The target is the PTS system maltose- and glucose-specific EIICB component from Blautia, possibly a single domain of it.

Target sequence: MKNTDKNVDKTEKFDLKTPGREDDDDLEEEKNIELANDDYTAIAAKILEGCGGKENITSIDNCITRLRLEVKDITAVNDKVIKSAGVAGVIKPGKTSVQVIIGTKVQFVADAFSALCK

Starting minibinder sequence: SPNFKWNFKPEQLPEMERLFERVFAAGSAREEIRIMAEIMRRQGKSEADVAKYRAMSQQERAEVFWGALRLFRRARQ

Folding the sequences together gives this model.
């Protein structure tokens, strides 16, 4: 069965279609657990750069799918820089909100992000 | 470490896709967990399994969700 089922209005912010590769996540999950700190800090640092730096961050939270950030100035947020961290997606659902879809390791990235903003 | 087995049958794929999309559309972690519980029930998981999921840490719940999504994506190929 090959059906993206992506309706333009239903799935606009995150594409569930994946033509691709899923097996590296299983292997990388084991290795990421063992090597997590530096990789997650690097990912978090790139996201923070794209968000305009720690002075632009007013709130940090996460759920099972994403970082949920609030910022002072949304115009300082550069989606391309955030996406260069290799995240699954970037959504700006409000005037001051940035949400970054991460993946299995969302809590580790969120913890590293919070540490960088102290 | 959480391990649930997933078997997404072809006839389930449209409904499962809508449910996975609703997780990504959820406005809160609480709503994500509620929708994931619905995915689990439709996959034949018991209420004991659902309670186990709800009691997991946030990292463990993320692992379960993304693992299920990965297998769902493969089933759609």
């Amino acid at each position: 069965m090959k059906n993206t089922d992506k309706n333009v209005d239903k799935t606009e912010k995150f594409d569930l279609k994946t033509p691709g590769r899923e097996d590296d996540d299983d292997l990388e999950e084991e290795k990421n657990i063992e090597l997590a700190n530096d990789d997650y800090t690097a990912i978090a640092a790139k996201i923070l750069e794209g968000c305009g730096g720690k002075e632009n961050i007013t709130s940090i939270d996460n759920c099972i799918t994403r970082l949920r950030l609030e910022v002072k100035d949304i115009t300082a947020v550069n989606d391309k820089v955030i996406k260069s961290a290799g995240v699954a997606g970037v959504i700006k659902p409000g005037k001051t909100s940035v949400q970054v879809i991460i993946g299995t390791k969302v809590q580790f990235v969120a913890d590293a992000f919070s540490a960088l903003c102290k | 470490s959480p391990n649930f087995k997933w078997n997404f049958k072809p006839e389930q794929l449209p409904e499962m896709e809508r449910l996975f999309e609703r997780v990504f559309a959820a406005g809160s972690a609480r709503e994500e967990i509620r929708i994931m519980a619905e995915i689990m029930r439709r996959q034949g998981k018991s209420e004991a399994d659902v309670a186990k999921y709800r009691a997991m840490s946030q990292q463990e719940r993320a692992e379960v969700f993304w693992g299920a999504l990965r297998l769902f994506r493969r089933a759609r190929q």

All structures here are computed rather than measured, as is every verdict on whether an edit strengthens, weakens or preserves binding.

## Design 1

Checked in silico, Ala62→Asp/Arg73→Leu looks like a downgrade, and no reliable pose emerges. Ala62, in the binder's fourth helix, rests against target Ile64, where a carboxylate would probably be costly to bury. Arg73 only grazes target Phe14, Asp15, Leu16 and Thr18. Either edit could be responsible, and the starting design remains the parent sequence.

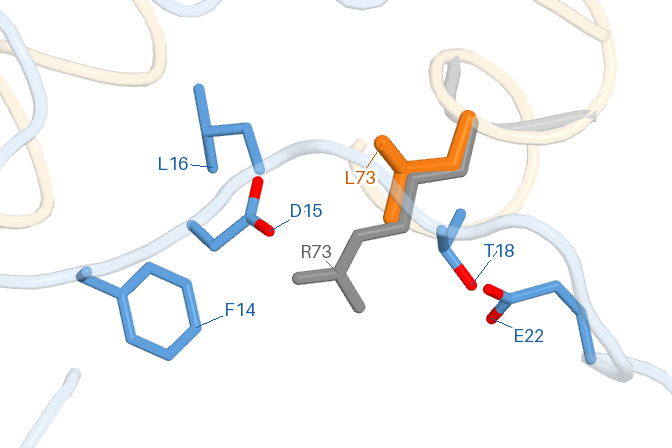
Arg73→Leu is overlaid on the parent pose near target Phe14, Asp15, Leu16 and Thr18, with the old side chain gray, the new one orange and target residues blue. Dashes in these pictures mark polar contacts in a single prediction; the text counts only contacts that most of the models share.

## Design 2

The Phe20→Leu mutant is a predicted step backward, with no dependable placement on the target. Phe20, in the first helix, only brushes target Leu16, so its contacts explain little. The ring may instead support the binder's own packing.

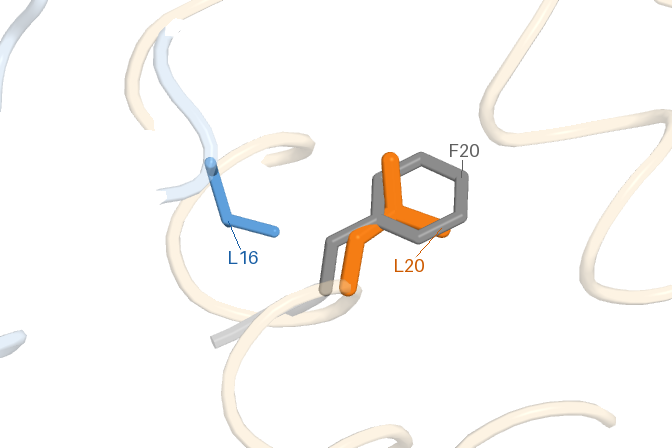
Phe20→Leu is overlaid on the parent pose beside target Leu16.

## Design 3

With Trp66→Gln/Arg76→Lys, modelled engagement falls and the pose becomes uncertain. Trp66, in the fourth helix, lies against target Thr65, Ile101, Gly103 and Thr104 and hydrogen-bonds to the backbone of Ile64 and Gly103. Glutamine can form hydrogen bonds but lacks the broad indole face. That loss is a plausible cause, although the edit to Arg76, which bonds to the target's Leu16 backbone, may also matter.

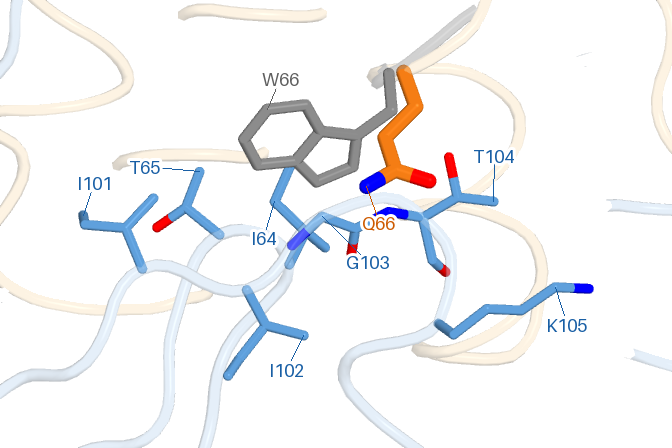
Trp66→Gln is overlaid on the parent pose among target Ile64, Thr65, Ile101, Gly103 and Thr104.

## Design 4

In the model, Gln59→Lys weakens the binder and leaves no convincing pose. Gln59, early in the fourth helix, hydrogen-bonds to the backbone of target Thr104 and leans on Phe108. Lysine cannot accept a hydrogen bond and brings positive charge close to target Lys105, which suggests that a neutral amide suits this site better.

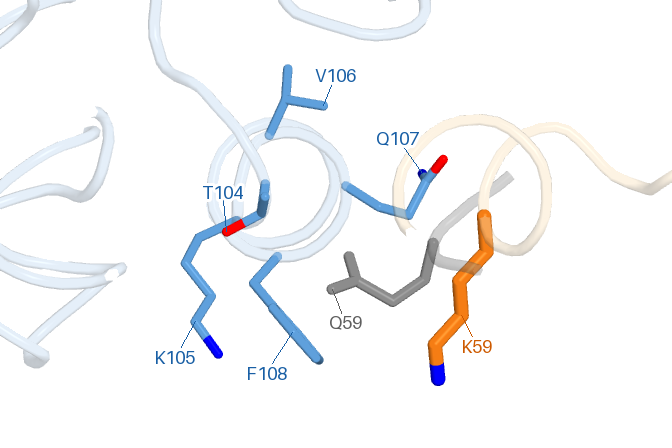
Gln59→Lys is shown with target Thr104, Lys105, Gln107 and Phe108.

## Design 5

Arg70→Glu/Arg74→Leu is also predicted to lose ground, with no settled pose. Both positions lie in the fourth helix, where Arg70 forms a salt bridge with target Asp25 and Arg74 has no lasting contact. A glutamate facing this acidic stretch of the target could turn attraction into repulsion, though the edits are not tested separately.

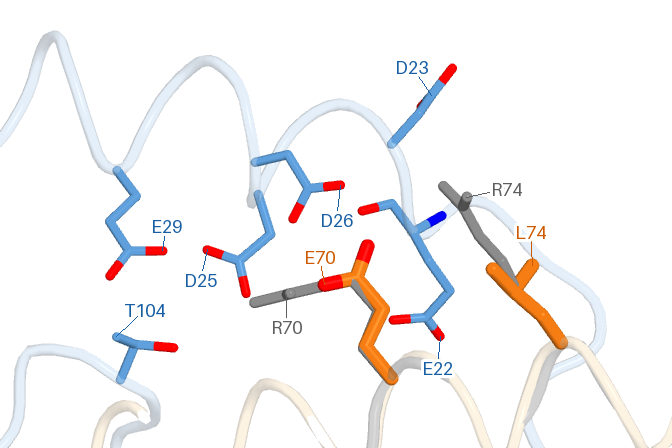
Arg70→Glu/Arg74→Leu is overlaid on the parent pose near target Glu22, Asp23, Asp25, Asp26 and Glu29.

## Design 6

The computed effect of Glu17→Tyr/Glu63→Met is roughly neutral. In the first helix, Glu17 barely reaches target Leu16, whereas tyrosine lies against both Leu16 and Lys17. In the fourth, methionine covers target Thr104 as Glu63 does, hinting that reach matters more than charge there. The pose shifts, bringing binder Gln58 onto target Ile64 and binder Arg76 onto target Pro19. The extra contact yields no clear benefit, and the parent sequence is kept.

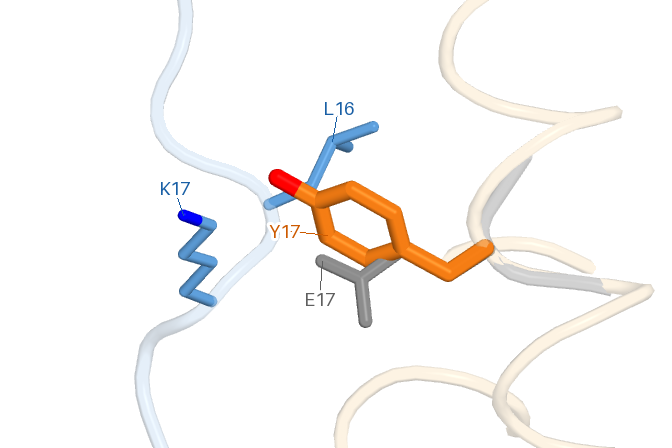
Glu17→Tyr is shown beside target Leu16 and Lys17, with the old binder overlaid on the new pose.

## Design 7

Tested computationally, Phe24→Leu/Arg73→Lys is a downgrade with no trustworthy pose. Phe24, in the first helix, nestles among target Phe14, Leu16, Thr65 and Ile101, while its backbone bonds to target Arg66. Leucine could keep that bond but would probably fill the space less well. Arg73 is peripheral, yet both designs that replace it fare worse, so it cannot be excluded.

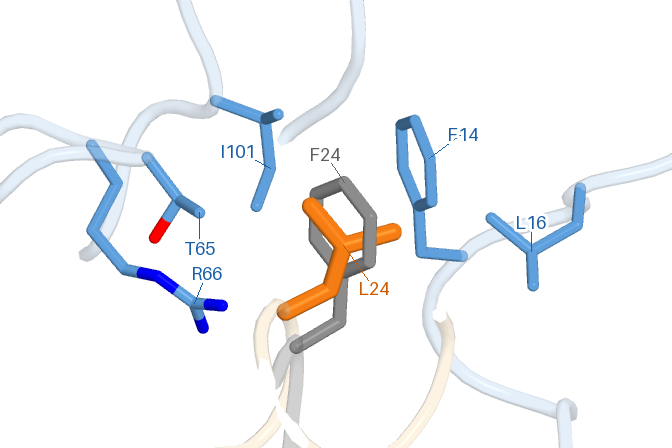
Phe24→Leu is overlaid on the parent pose among target Phe14, Leu16, Thr65, Arg66 and Ile101.

## Design 8

The Glu21→Ala/Gln58→Asn mutant is a predicted improvement and becomes the parent sequence. Alanine gives up the contact that Glu21 makes from the first helix to target Leu16. In the fourth helix, Gln58 only skims target Asn62, Cys63, Ile64 and Gln107, but the shorter asparagine hydrogen-bonds to Gln107. The pose shifts and adds a backbone bond from binder Gly27 to target Arg68. A better-placed amide is an appealing explanation, but neither edit is isolated.

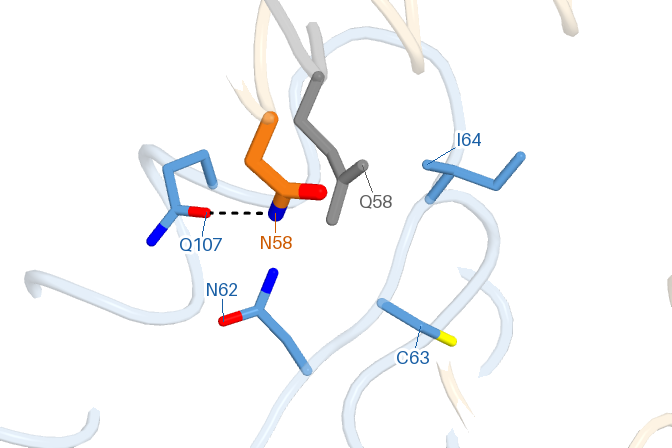
Gln58→Asn is shown with target Asn62, Cys63, Ile64 and Gln107.

## Design 9

With Arg30→Ala/Lys45→Phe, modelled engagement rises sharply, and both edits are carried forward. Neither position 30, in the second helix, nor position 45, in a loop, holds a steady target contact before or after. The pose nevertheless moves, and binder Asn58 gains a hydrogen bond to the backbone of target Cys63. The edits may act through the binder's fold or charge; their own contacts do not explain the gain.

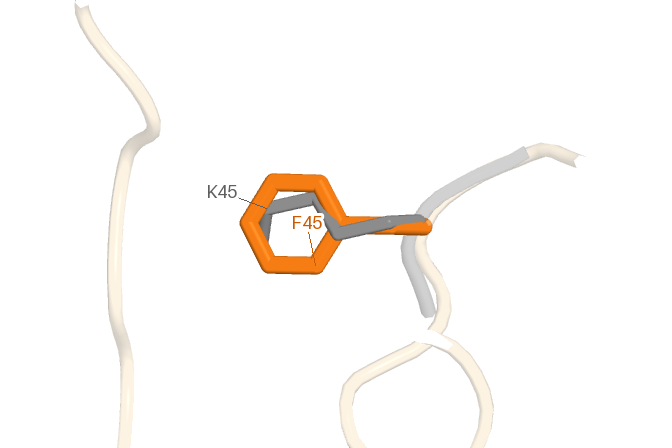
Lys45→Phe is shown with the old binder overlaid on the new pose and no target residue close enough to draw.

## Design 10

In silico, Phe65→Met is a major downgrade, and no reliable pose remains. Phe65, in the fourth helix, presses against target Ile64 and Thr65. Methionine is also hydrophobic but is flexible and lacks a flat face, so the site appears to need a particular shape as well as nonpolar character.

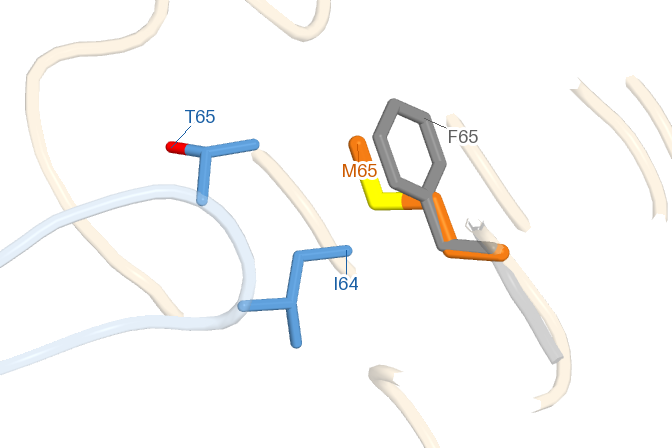
Phe65→Met is overlaid on the parent pose beside target Ile64 and Thr65.

## Design 11

The Val23→Leu/Glu63→Asp mutant is a predicted step backward, with a shifted pose. Leucine, like Val23 in the first helix, only grazes target Ile64 and Thr65, so its bulk adds no real contact. Aspartate largely loses the contact of Glu63 with target Thr104. Together with the tolerated methionine in design 6, this suggests that position 63 needs length, although the leucine may share the blame.

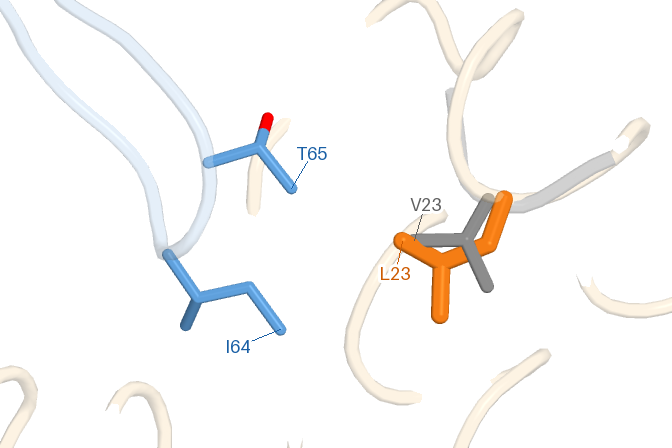
Val23→Leu is shown near target Ile64 and Thr65, with the old binder overlaid on the new pose.

## Design 12

Arg61→Phe greatly reduces computed engagement. Arg61, in the fourth helix, hardly meets target Ile64, and phenylalanine does settle against it. However, the pose shifts: binder Asn58 loses its bond to the target's Cys63 backbone, and binder Gln59 comes away from target Gln107. The new hydrophobic contact seems to cost more among its neighbors than it provides.

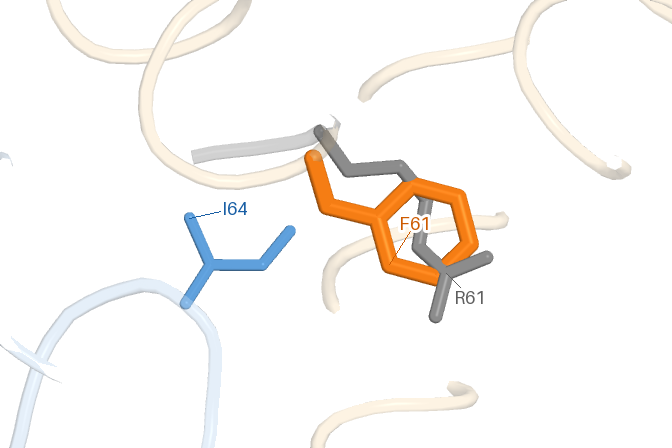
Arg61→Phe is shown beside target Ile64, with the old binder overlaid on the new pose.

## Design 13

The model marks Ser28→Tyr/Glu32→Asp as a large downgrade. Glu32, in the second helix, lies against target Cys63, Ile64 and Thr65, hydrogen-bonds to Thr65 and the Ile64 backbone, and forms a salt bridge with Arg68. Aspartate, one carbon shorter, keeps only the Ile64 interactions. In the preceding loop, Ser28 brushes target Arg68, and tyrosine adds just a glancing touch on Cys63.

As the pose shifts, binder Val23 gains packing against target Ile64, but binder Ala26 loses its backbone bond to target Arg68, and binder Ala29 and Asn58 lose their hold on target Cys63. Insufficient reach at position 32 is a likely cause, though the tyrosine may contribute.

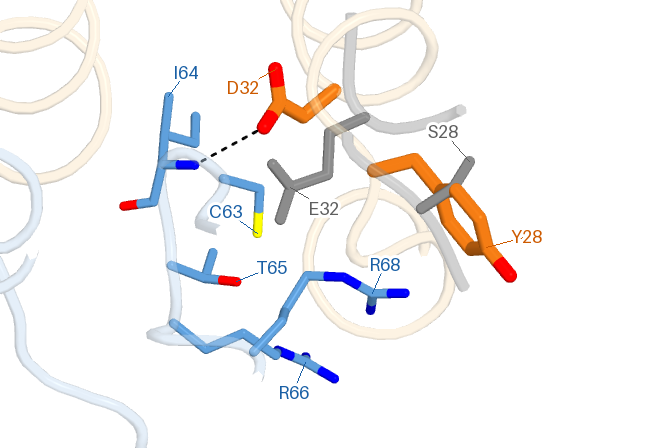
Ser28→Tyr/Glu32→Asp is shown with target Cys63, Ile64, Thr65, Arg66 and Arg68.

## Design 14

The Val23→Ala/Phe65→Glu mutant is predicted to be much weaker and finds no dependable pose. Both positions face target Ile64 and Thr65, Val23 lightly and Phe65 closely. The edits remove nonpolar surface and put a charge against the isoleucine, and either could be damaging.

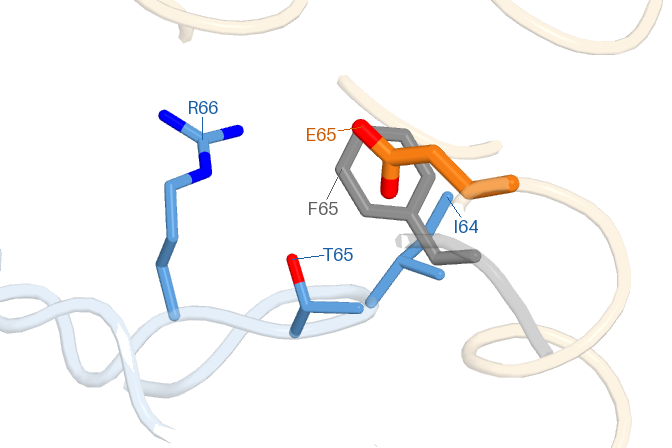
Phe65→Glu is shown with target Ile64, Thr65 and Arg66.

## Design 15

With Glu32→Ser/Leu71→Met, modelled engagement drops steeply and the pose is unresolved. Leu71, in the fourth helix, has no steady target contact. Serine lacks both the length and the charge with which Glu32 links target Ile64, Thr65 and Arg68. This agrees with the aspartate result, although each comes with a second edit.

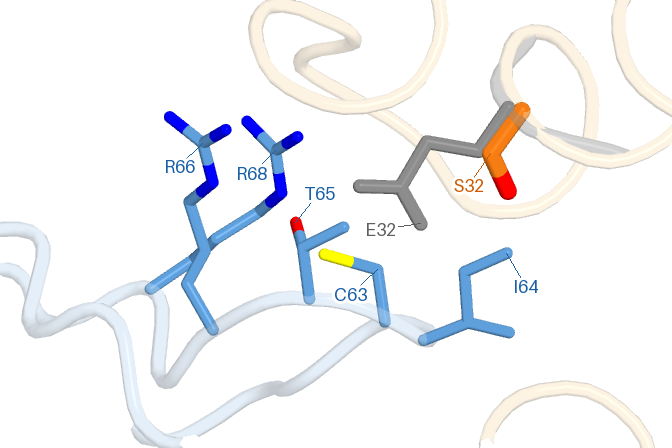
Glu32→Ser is overlaid on the parent pose near target Cys63, Ile64, Thr65 and Arg68.

## Design 16

Evaluated in silico, Lys9→His/Phe65→Tyr is a severe downgrade. Position 9, in a loop, stays clear of the target, and tyrosine still rests on target Ile64 and Thr65. The pose shifts, and binder Phe24 gains packing against target Arg66 and Ile101, while binder Ala29 leaves target Cys63 and binder Glu32 loses its bond and packing with target Thr65. The added hydroxyl may disturb a close fit, though an effect of the histidine cannot be ruled out.

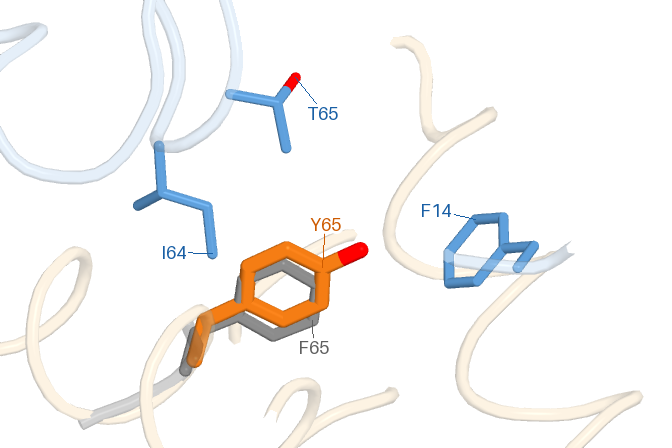
Phe65→Tyr is shown near target Phe14, Ile64 and Thr65, with the old binder overlaid on the new pose.

## Design 17

Val23→Ala alone is a large predicted step backward, with no convincing pose. It could therefore account for design 14 without help from the glutamate. The valine's faint contact with target Ile64 and Thr65 hardly explains such a loss. Since the leucine design also fares worse, valine may be the size that best supports the surrounding binder side chains.

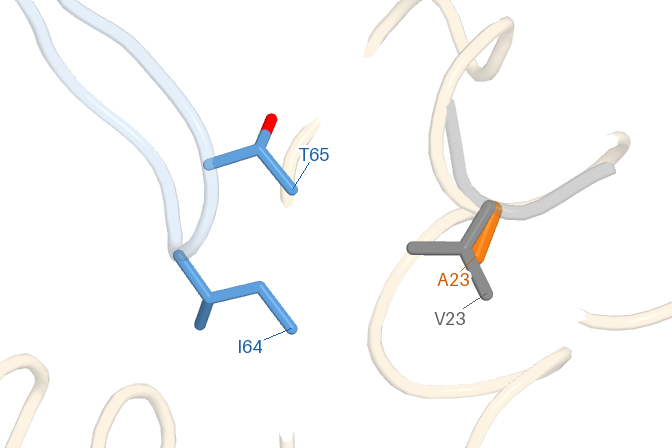
Val23→Ala is overlaid on the parent pose near target Ile64 and Thr65.

## Design 18

Trp6→Phe improves computed engagement and is kept. Neither ring makes a steady target contact from this loop near the binder's N terminus. The pose shifts, perhaps through altered internal packing, but the contacts offer no explanation.

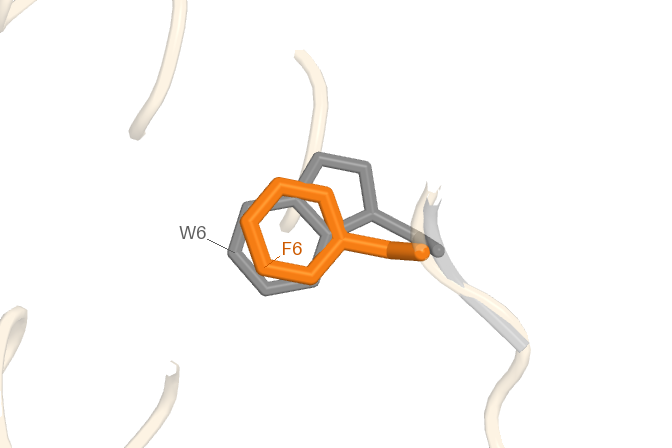
Trp6→Phe is shown with the old binder overlaid on the new pose and no target residue close enough to draw.

## What the predictions favor

The best design carries Trp6→Phe/Glu21→Ala/Arg30→Ala/Lys45→Phe/Gln58→Asn. It is predicted to bind far better than the starting design, with a confidently modelled interface.

Final sequence: SPNFKFNFKPEQLPEMERLFARVFAAGSAAEEIRIMAEIMRRQGFSEADVAKYRAMSNQERAEVFWGALRLFRRARQ

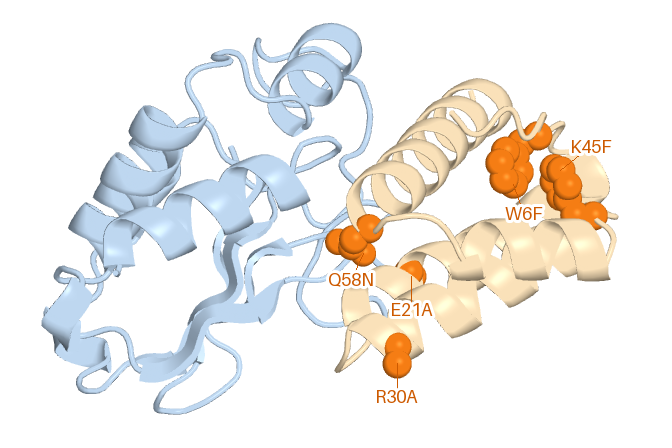
The final complex is shown with the target pale blue, the binder pale orange and the side chains that differ from the start as orange spheres.

The predictions favor close nonpolar packing around the target's Cys63–Thr65 loop. Binder Ala29 and Ala62 offer small side chains to target Cys63 and Ile64, while Phe65 covers target Ile64 and Thr65. Binder Phe24 meets target Phe14 and Thr65, and the broad ring of Trp66 spans target Ile33, Thr65, Ile101, Gly103 and Thr104. Valine is preferred at binder position 23 despite its light contact.

Polar groups appear to need the correct reach. Binder position 32 favors glutamate, which links the same loop to target Arg68, while the backbones of binder Phe24 and Ala26 bond to target Arg66 and Arg68. Neutral amides suit binder positions 58 and 59, with asparagine bonding to target Cys63 and Gln107 and glutamine to the target's Thr104 backbone. Target Thr104 also takes a long side chain from binder position 63 and, in the final pose, a hydrogen bond from binder Arg70.

The models argue against shrinking binder Phe20 or Val23, replacing Phe65, or introducing lysine at 59 or phenylalanine at 61. Paired edits also caution against shortening binder residues 24, 32, 63 and 66 or placing acids at 62 and 70. More contact does not ensure a better prediction, and some gains come from edits away from the target, as at binder position 6 and the pair at 30 and 45.